Target, a bacterial DUF1854 domain-containing protein: MSFHLERDNFGRLVLIDAAGVRHVDVSPVQAFPLSEPGRHISILDAGGRELVSLDSLAGLDPRVRATLEAELAERMFVPEIVKIVNTPSEMEPSTWTVETDRGVVTFTVEGEDSIHLRDRGRVSIVDSHGIRYEIRDARKLDAHSRRVLEPYL

Starting antibody Fv, with heavy (HC) and light (LC) chains each numbered sequentially: VH: EVQLVQSGAEVKKPGESLKISCKGSGYNFSEGSIGWVRQMPGKGLEWMGVIFLSLSLTRYSPSFQGQVTISADKSISTAYLQWSSLKASDTAMYYCARRVLVRSRGGSHRAMAVWGKGTTVTVSS VL: QSVLTQPPSASGTPGQRVTISCSGSSSNIGSNYVYWYQQLPGTAPKLFIYRNNNRPSGVPDRFSGSKSGTSASLAISGLRSEDEADYYCAASLDSPSELVFGTGTKVTVL

Computed backbone of the complex, before any changes:
Amino acid sequence: MSFHLERDNFGRLVLIDAAGVRHVDVSPVQAFPLSEPGRHISILDAGGRELVSLDSLAGLDPRVRATLEAELAERMFVPEIVKIVNTPSEMEPSTWTVETDRGVVTFTVEGEDSIHLRDRGRVSIVDSHGIRYEIRDARKLDAHSRRVLEPYL
Amino acid sequence: EVQLVQSGAEVKKPGESLKISCKGSGYNFSEGSIGWVRQMPGKGLEWMGVIFLSLSLTRYSPSFQGQVTISADKSISTAYLQWSSLKASDTAMYYCARRVLVRSRGGSHRAMAVWGKGTTVTVSS
Amino acid sequence: QSVLTQPPSASGTPGQRVTISCSGSSSNIGSNYVYWYQQLPGTAPKLFIYRNNNRPSGVPDRFSGSKSGTSASLAISGLRSEDEADYYCAASLDSPSELVFGTGTKVTVL
Repeated sequence: MSFHLERDNFGRLVLIDAAGVRHVDVSPVQAFPLSEPGRHISILDAGGRELVSLDSLAGLDPRVRATLEAELAERMFVPEIVKIVNTPSEMEPSTWTVETDRGVVTFTVEGEDSIHLRDRGRVSIVDSHGIRYEIRDARKLDAHSRRVLEPYL
Repeated sequence: EVQLVQSGAEVKKPGESLKISCKGSGYNFSEGSIGWVRQMPGKGLEWMGVIFLSLSLTRYSPSFQGQVTISADKSISTAYLQWSSLKASDTAMYYCARRVLVRSRGGSHRAMAVWGKGTTVTVSS
Repeated sequence: QSVLTQPPSASGTPGQRVTISCSGSSSNIGSNYVYWYQQLPGTAPKLFIYRNNNRPSGVPDRFSGSKSGTSASLAISGLRSEDEADYYCAASLDSPSELVFGTGTKVTVL
């Protein structure tokens, strides 16, 4: 193992490389999270540059593996949108402020290809940073939120 | 291929009811919307309303609110436009149309680009 | 009726440039995307311009759209006999799922 992981006092993930350099606010990502979970993992710095490339989590120090698994699981957890608070511009990119099961968030949607309507009123939204949000059933949303979604039908 | 197939021409008398249809094929009907457009003889296009199948929601132009009913039967992939009591002024061509994601080098956007051939409705005594 | 106003007709000879205006308001053209439709006699409308100035695949590049303030314009350069048709602008309202059409312009090729 040529790196260590820790969290700072603000809960940010920190990678300590083989030279002892601290990289604050790193992000683990998976290339194929659905088809090959736990494989092809990159740890990115705050600017999106790859610091570490892993074929899998197997063989890692147990503390490092547990930290990565927890972080990857949290990133795979999809916040549920329960209300759309603002009226996003029709013109792209647009700014969305939503209430989720994890609080109010504001994010940028790059375009219509980032919004996917599924069966039974389910809607998937991906922000400009690749974070996924889900509306479980758009038919049960308040009138304003449903009106915001109409252009994407 | 994505198609909207509309029911045949109708000749009716004032006061009669009518329900015309628009059947979608070549896509998942339940994930989209179907809009209706009127064109009176020699006149322009008028947006009447839309049904959002995935939202179970219907919207009408103010000019058509209360004048027609837009509905659908998802089990047979069909949308409907319906009058309870026709008037001579309902004589027109009626189109159904579908919003689809239109792609070009300038990007993708959802626009009303797939149209049925229209249903002629004639109402006269 | 419609809140989008177009001239009732426009004409040109083959090869000429014809422009069609479309006049609206801040609640439609001013704040929202503009579309243009061609309607050949006896046929359904066909989308020619979306998002103010984009052409769908298969629409000739001699058709171009533009928007300024609360007005939009369709230009046909190199006019051809097959361009003789009715042309309608359309715009979203402040509720983008709702459309309004223009009054229509008959283009005649002389």

All structures and binding effects described here were predicted by computation, and none was measured.

LC proline 96 to arginine, in CDR-L3, appeared beneficial to predicted binding. The proline had rested against target Pro151. Arginine kept that contact, reached target Glu90, and hydrogen-bonded to target Tyr152 and the Pro88 backbone. Its long, positive side chain probably helped by bridging an acidic loop and the target's C-terminal helix. This variant became the running best.

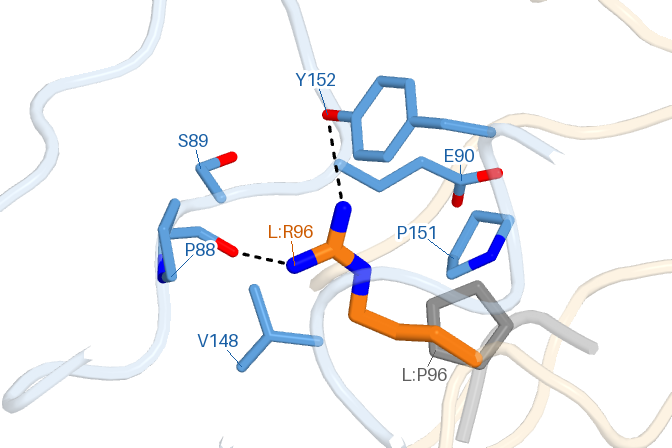
LC proline 96 (gray) to arginine (orange), with target residues including Pro88, Glu90, Pro151 and Tyr152 in blue. Throughout, dashed lines are the polar contacts of just the one model drawn; the text goes by what most predictions agree on, which may be fewer bonds.

HC arginine 59 to proline was tried with HC arginine 99 to lysine; binding dropped, per the model. In CDR-H2, HC Arg59 had formed a salt bridge with target Glu150, whereas proline made no lasting contact. In CDR-H3, lysine traded the arginine's hydrogen bond to the target Pro151 backbone for a salt bridge with Glu150. Either mutation could have been responsible, and neither was kept.

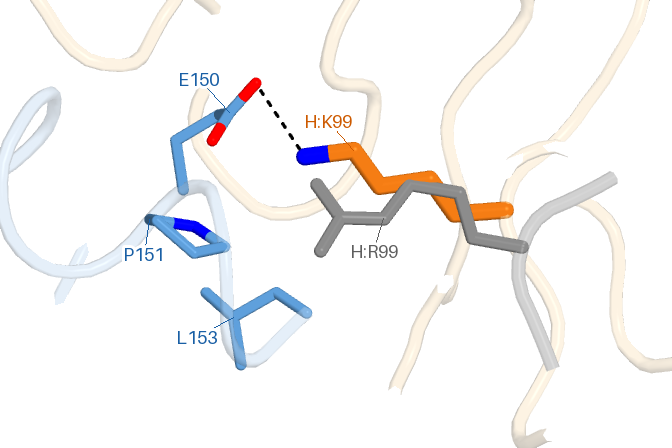
HC arginine 99 to lysine, with target Glu150, Pro151 and Leu153.

A quick pass on HC glycine 32 to asparagine with LC serine 97 to aspartate seemed to hurt predicted binding. The CDR-H1 glycine had grazed target Leu153, and the CDR-L3 serine had hydrogen-bonded to target Glu150. The variant could not be placed reliably, so repulsion between aspartate and Glu150, or crowding by asparagine, remained guesses.

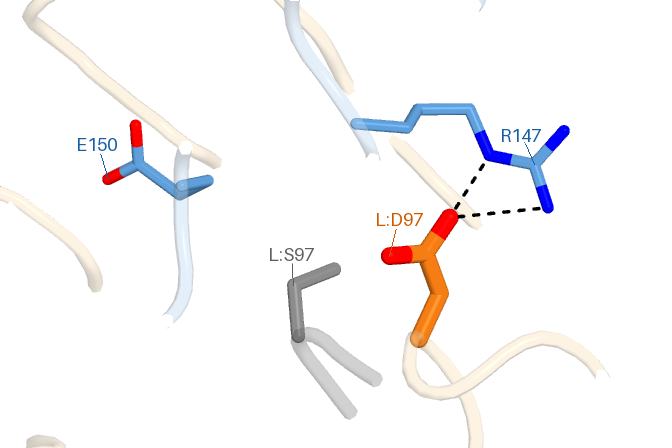
LC serine 97 to aspartate, with target Arg147 and Glu150.

Benchmarked against the running best, the variant with HC arginine 99 to leucine and LC serine 92 to asparagine ranked far lower for predicted binding. HC Arg99 had hydrogen-bonded to the target Pro151 backbone, and LC Ser92, in CDR-L3, to target Glu90. No dependable complex emerged, but a leucine side chain cannot donate a hydrogen bond. Both replacements of HC Arg99 had now fared badly, hinting that its bond mattered, though neither was tested alone.

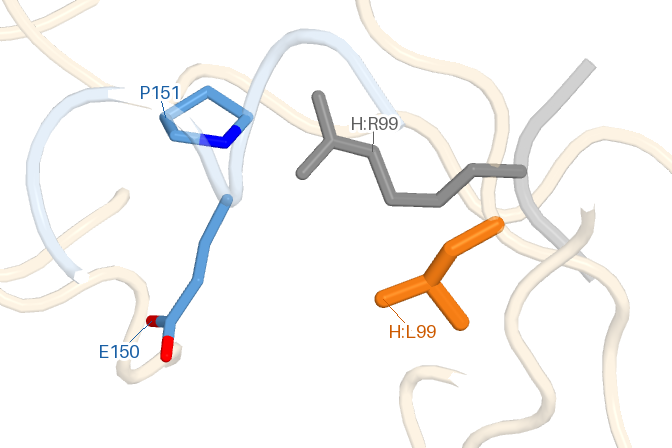
HC arginine 99 to leucine, overlaid on the earlier design's pose, with target Glu150 and Pro151.

HC leucine 55 to tryptophan plus HC arginine 110 to histidine appeared strongly detrimental to modelled binding. The CDR-H2 leucine had nestled against target Ala138 and Leu153, while the CDR-H3 arginine had paired with target Glu112 and leaned on Tyr152. The new arrangement was uncertain. Tryptophan may have been too bulky for that nonpolar patch, and the shorter, mostly neutral histidine would be a poor salt-bridge partner.

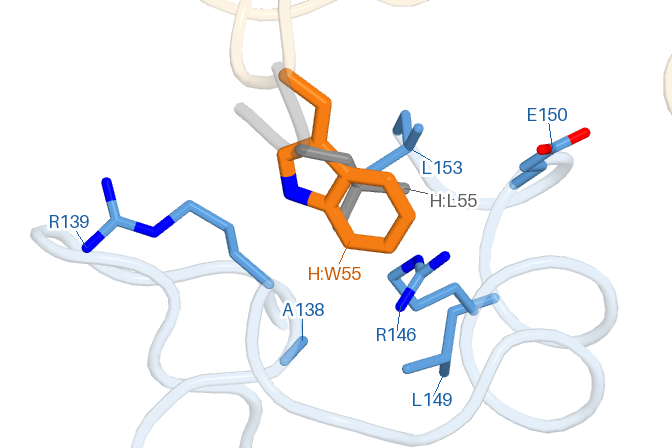
HC leucine 55 to tryptophan, with target residues including Ala138, Arg146, Glu150 and Leu153.

HC arginine 59 to leucine was tried with LC serine 97 to glycine; binding rose, per the model. Leucine kept the contact with target Arg147 without holding a second positive charge beside it. Glycine gave up the serine's hydrogen bond to target Glu150 and only skimmed Pro151. Nearby, HC Leu55 and HC Leu57 gained contacts with target Arg146 and Arg147, respectively.

Relief of repulsion and closer CDR-H2 packing may have outweighed losing the HC Arg59 salt bridge to target Glu150. The earlier proline had also removed the charge, but offered no packing in return. Both mutations were carried forward, their separate contributions unknown.

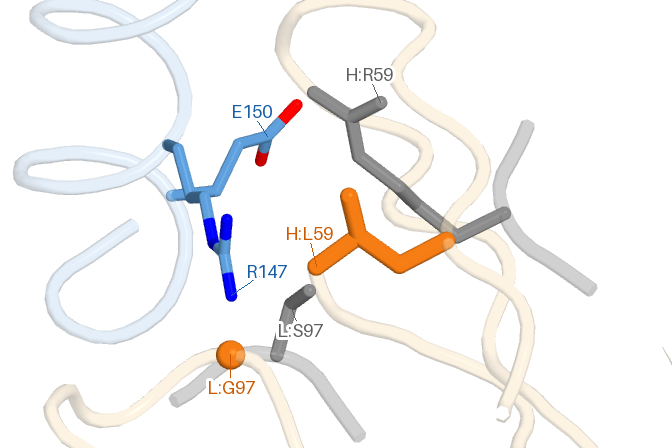
HC arginine 59 to leucine and LC serine 97 to glycine, with target Arg147 and Glu150.

On a quick pass, LC tyrosine 33 to aspartate with LC arginine 96 to asparagine seemed to hurt predicted binding badly. The CDR-L1 tyrosine had lain along target Glu90 and Met91 and hydrogen-bonded to the Glu92 backbone. LC Arg96 had by then acquired a salt bridge with target Glu112. The variant's position was unresolved, but adding a negative charge and removing a positive one probably suited this acidic surface poorly.

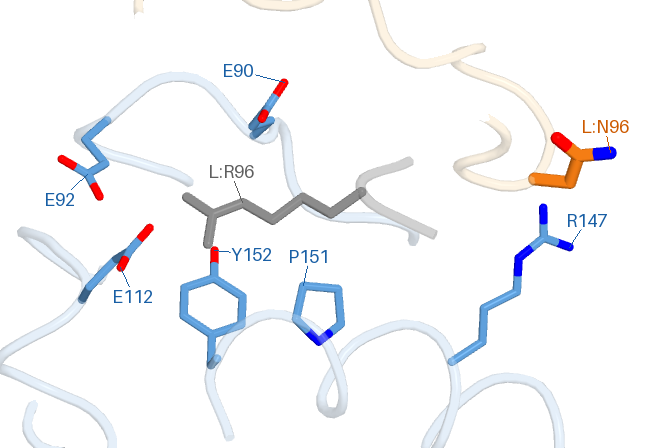
LC arginine 96 to asparagine, overlaid on the earlier design's pose, with target residues including Glu90, Glu112, Pro151 and Tyr152.

Set against the running best, the variant with HC glycine 32 to glutamine and LC arginine 51 to proline ranked much lower for computed binding. The glycine had sat just within reach of target Leu153, and the CDR-L2 arginine had formed a salt bridge with target Glu92. There was no trustworthy structure to inspect. Proline could not supply that charge and might have distorted the loop, while glutamine may have lacked room.

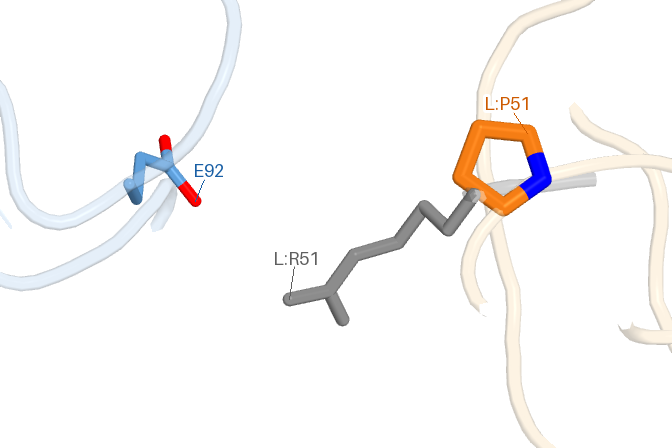
LC arginine 51 to proline, with target Glu92.

LC tyrosine 35 to phenylalanine with LC serine 95 to threonine appeared beneficial to predicted binding. Removing the CDR-L1 hydroxyl cost a hydrogen bond to target Glu90, and the CDR-L3 threonine, like the serine, only brushed target Arg147. The gains lay in CDR-H3, where HC His109 now hydrogen-bonded to target Glu90 and HC Arg103 paired with target Asp113. Histidine may have taken over the hydroxyl's role, but the mutated residues' own contacts did not explain the improvement. Both mutations joined the running best.

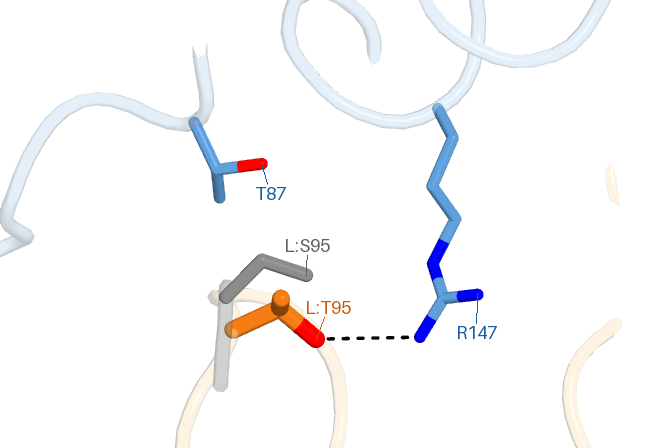
LC serine 95 to threonine, with target Thr87 and Arg147.

HC phenylalanine 52 to valine was tried; binding dropped sharply, per the model. The CDR-H2 ring had covered target Glu150 and Pro151, but valine reached only Glu150. HC Gly32 lost a backbone hydrogen bond with target Leu153, and HC Ser54 lost its packing there, while neighbours formed new bonds to target Arg146. The large ring probably held the loop in register on the helix.

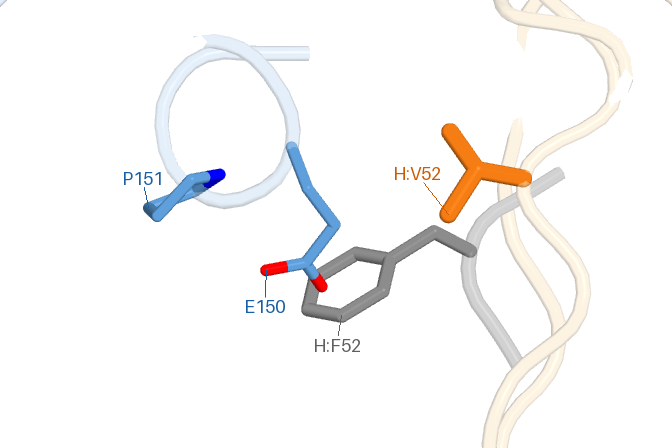
HC phenylalanine 52 to valine, with target Glu150 and Pro151.

A quick pass on HC leucine 57 to lysine with LC tyrosine 33 to lysine seemed to hurt modelled binding severely. The CDR-H2 leucine had rested on target Arg147 and Glu150, and the tyrosine had held target Glu90 through Glu92 by packing and hydrogen bonds. New contacts could not be assigned with confidence. HC Lys57 may have been repelled by target Arg147. Variants with either charge at LC 33 had now lost, suggesting a need for the ring, although each carried a second mutation.

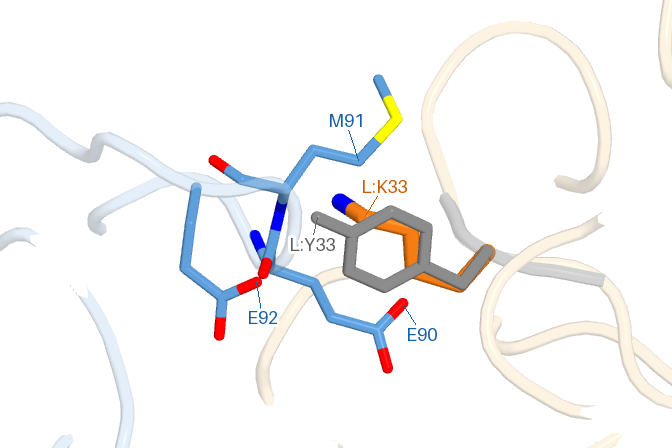
LC tyrosine 33 to lysine, overlaid on the earlier design's pose, with target Glu90, Met91 and Glu92.

Compared with the running best, the LC arginine 51 to histidine variant ranked lower for predicted binding. The salt bridge with target Glu92 disappeared, leaving a glancing contact with target Glu112. HC Arg103 also let go of target Asp113, and HC His109 of target Glu90. Histidine probably lacked the reach and charge needed at this acidic loop.

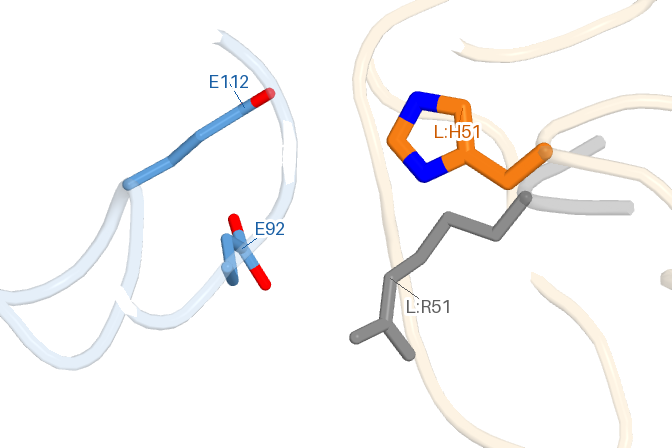
LC arginine 51 to histidine, with target Glu92 and Glu112.

HC serine 54 to leucine with LC glycine 30 to isoleucine appeared highly detrimental to computed binding. The CDR-H2 serine had hydrogen-bonded to target Glu150 and the Leu153 backbone. Leucine lay against target Leu117 and Arg139 instead, and HC Gly32 and HC Phe52 lost their respective holds on target Leu153 and Pro151. In CDR-L1, isoleucine merely grazed target Met91, as glycine had. The contacts pointed to the HC mutation, though it was not isolated.

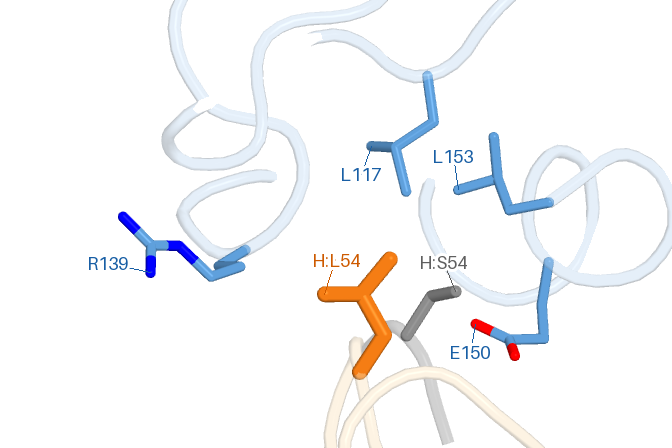
HC serine 54 to leucine, with target Leu117, Arg139, Glu150 and Leu153.

HC histidine 109 to alanine was tried; binding fell, per the model. Histidine had packed against and hydrogen-bonded to both target Glu90 and Glu112. Alanine scarcely reached Glu112, and HC Arg110 lost its backbone hydrogen bond to that residue. New contacts from HC Leu57 and HC Leu101 apparently could not replace a polar link between the two glutamates.

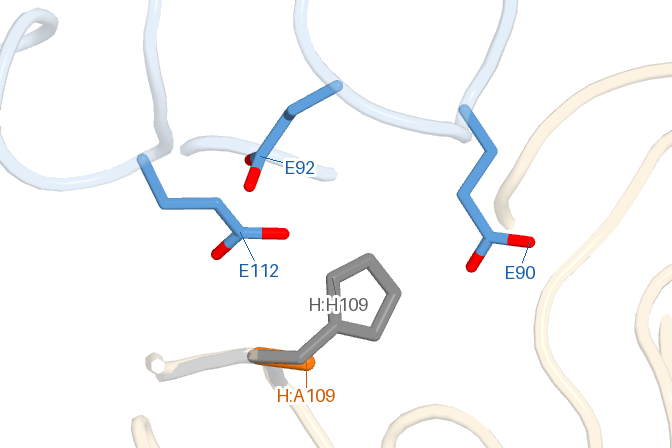
HC histidine 109 to alanine, with target Glu90, Glu92 and Glu112.

On a quick pass, HC serine 108 to alanine with LC glycine 30 to tyrosine seemed to hurt predicted binding greatly. Both positions were peripheral before and after, HC 108 in CDR-H3 near target Glu92 and LC 30 near target Met91. HC His109 lost its packing against target Glu112, but the contacts did not account for so large a drop.

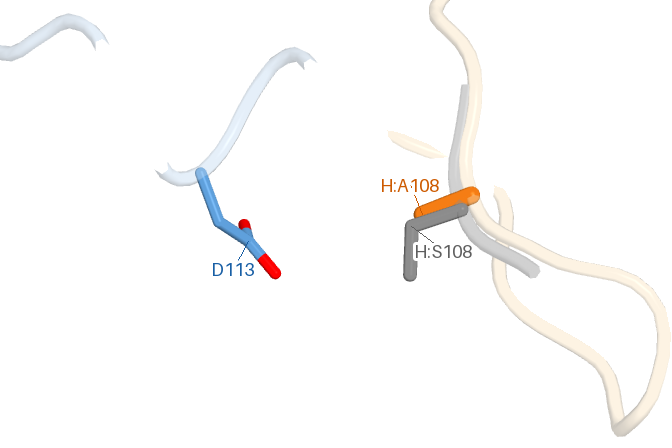
HC serine 108 to alanine, with target Asp113.

The overall best design carried HC arginine 59 to leucine, LC tyrosine 35 to phenylalanine, LC serine 95 to threonine, LC proline 96 to arginine and LC serine 97 to glycine. It ranked far above the start for predicted binding, with moderate confidence in the modelled interface.

Final design: VH: EVQLVQSGAEVKKPGESLKISCKGSGYNFSEGSIGWVRQMPGKGLEWMGVIFLSLSLTLYSPSFQGQVTISADKSISTAYLQWSSLKASDTAMYYCARRVLVRSRGGSHRAMAVWGKGTTVTVSS VL: QSVLTQPPSASGTPGQRVTISCSGSSSNIGSNYVFWYQQLPGTAPKLFIYRNNNRPSGVPDRFSGSKSGTSASLAISGLRSEDEADYYCAASLDTRGELVFGTGTKVTVL

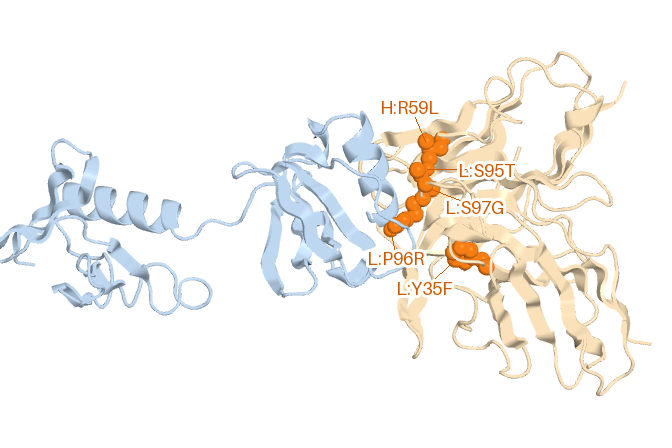
The whole final complex, with the target in pale blue, the binder in pale orange and side chains that differ from the start as orange spheres.

The predictions favored positive charges and hydrogen-bond donors opposite the target's acidic Glu90, Glu92, Glu112 and Asp113. Single mutations supported arginine at LC 96 and LC 51 and histidine at HC 109. Paired mutations suggested, less firmly, keeping the aromatic LC Tyr33 on the Glu90 loop and HC Arg110 at Glu112.

Along the target's C-terminal stretch, from Arg146 to Leu153, the predictions favored close, mostly uncharged packing. The clearest case was the aromatic ring at HC 52. Paired mutations pointed to leucines at HC 55, 57 and 59, small residues at HC 32 and 54 to hydrogen-bond with the Leu153 backbone, and HC Arg99 to reach the Pro151 backbone. The changes to avoid, on this computed evidence, were shrinking HC Phe52 and removing charges or donors that faced the glutamates, and probably also adding bulk beside target Leu153 or at LC Gly30, or positive charge beside target Arg147.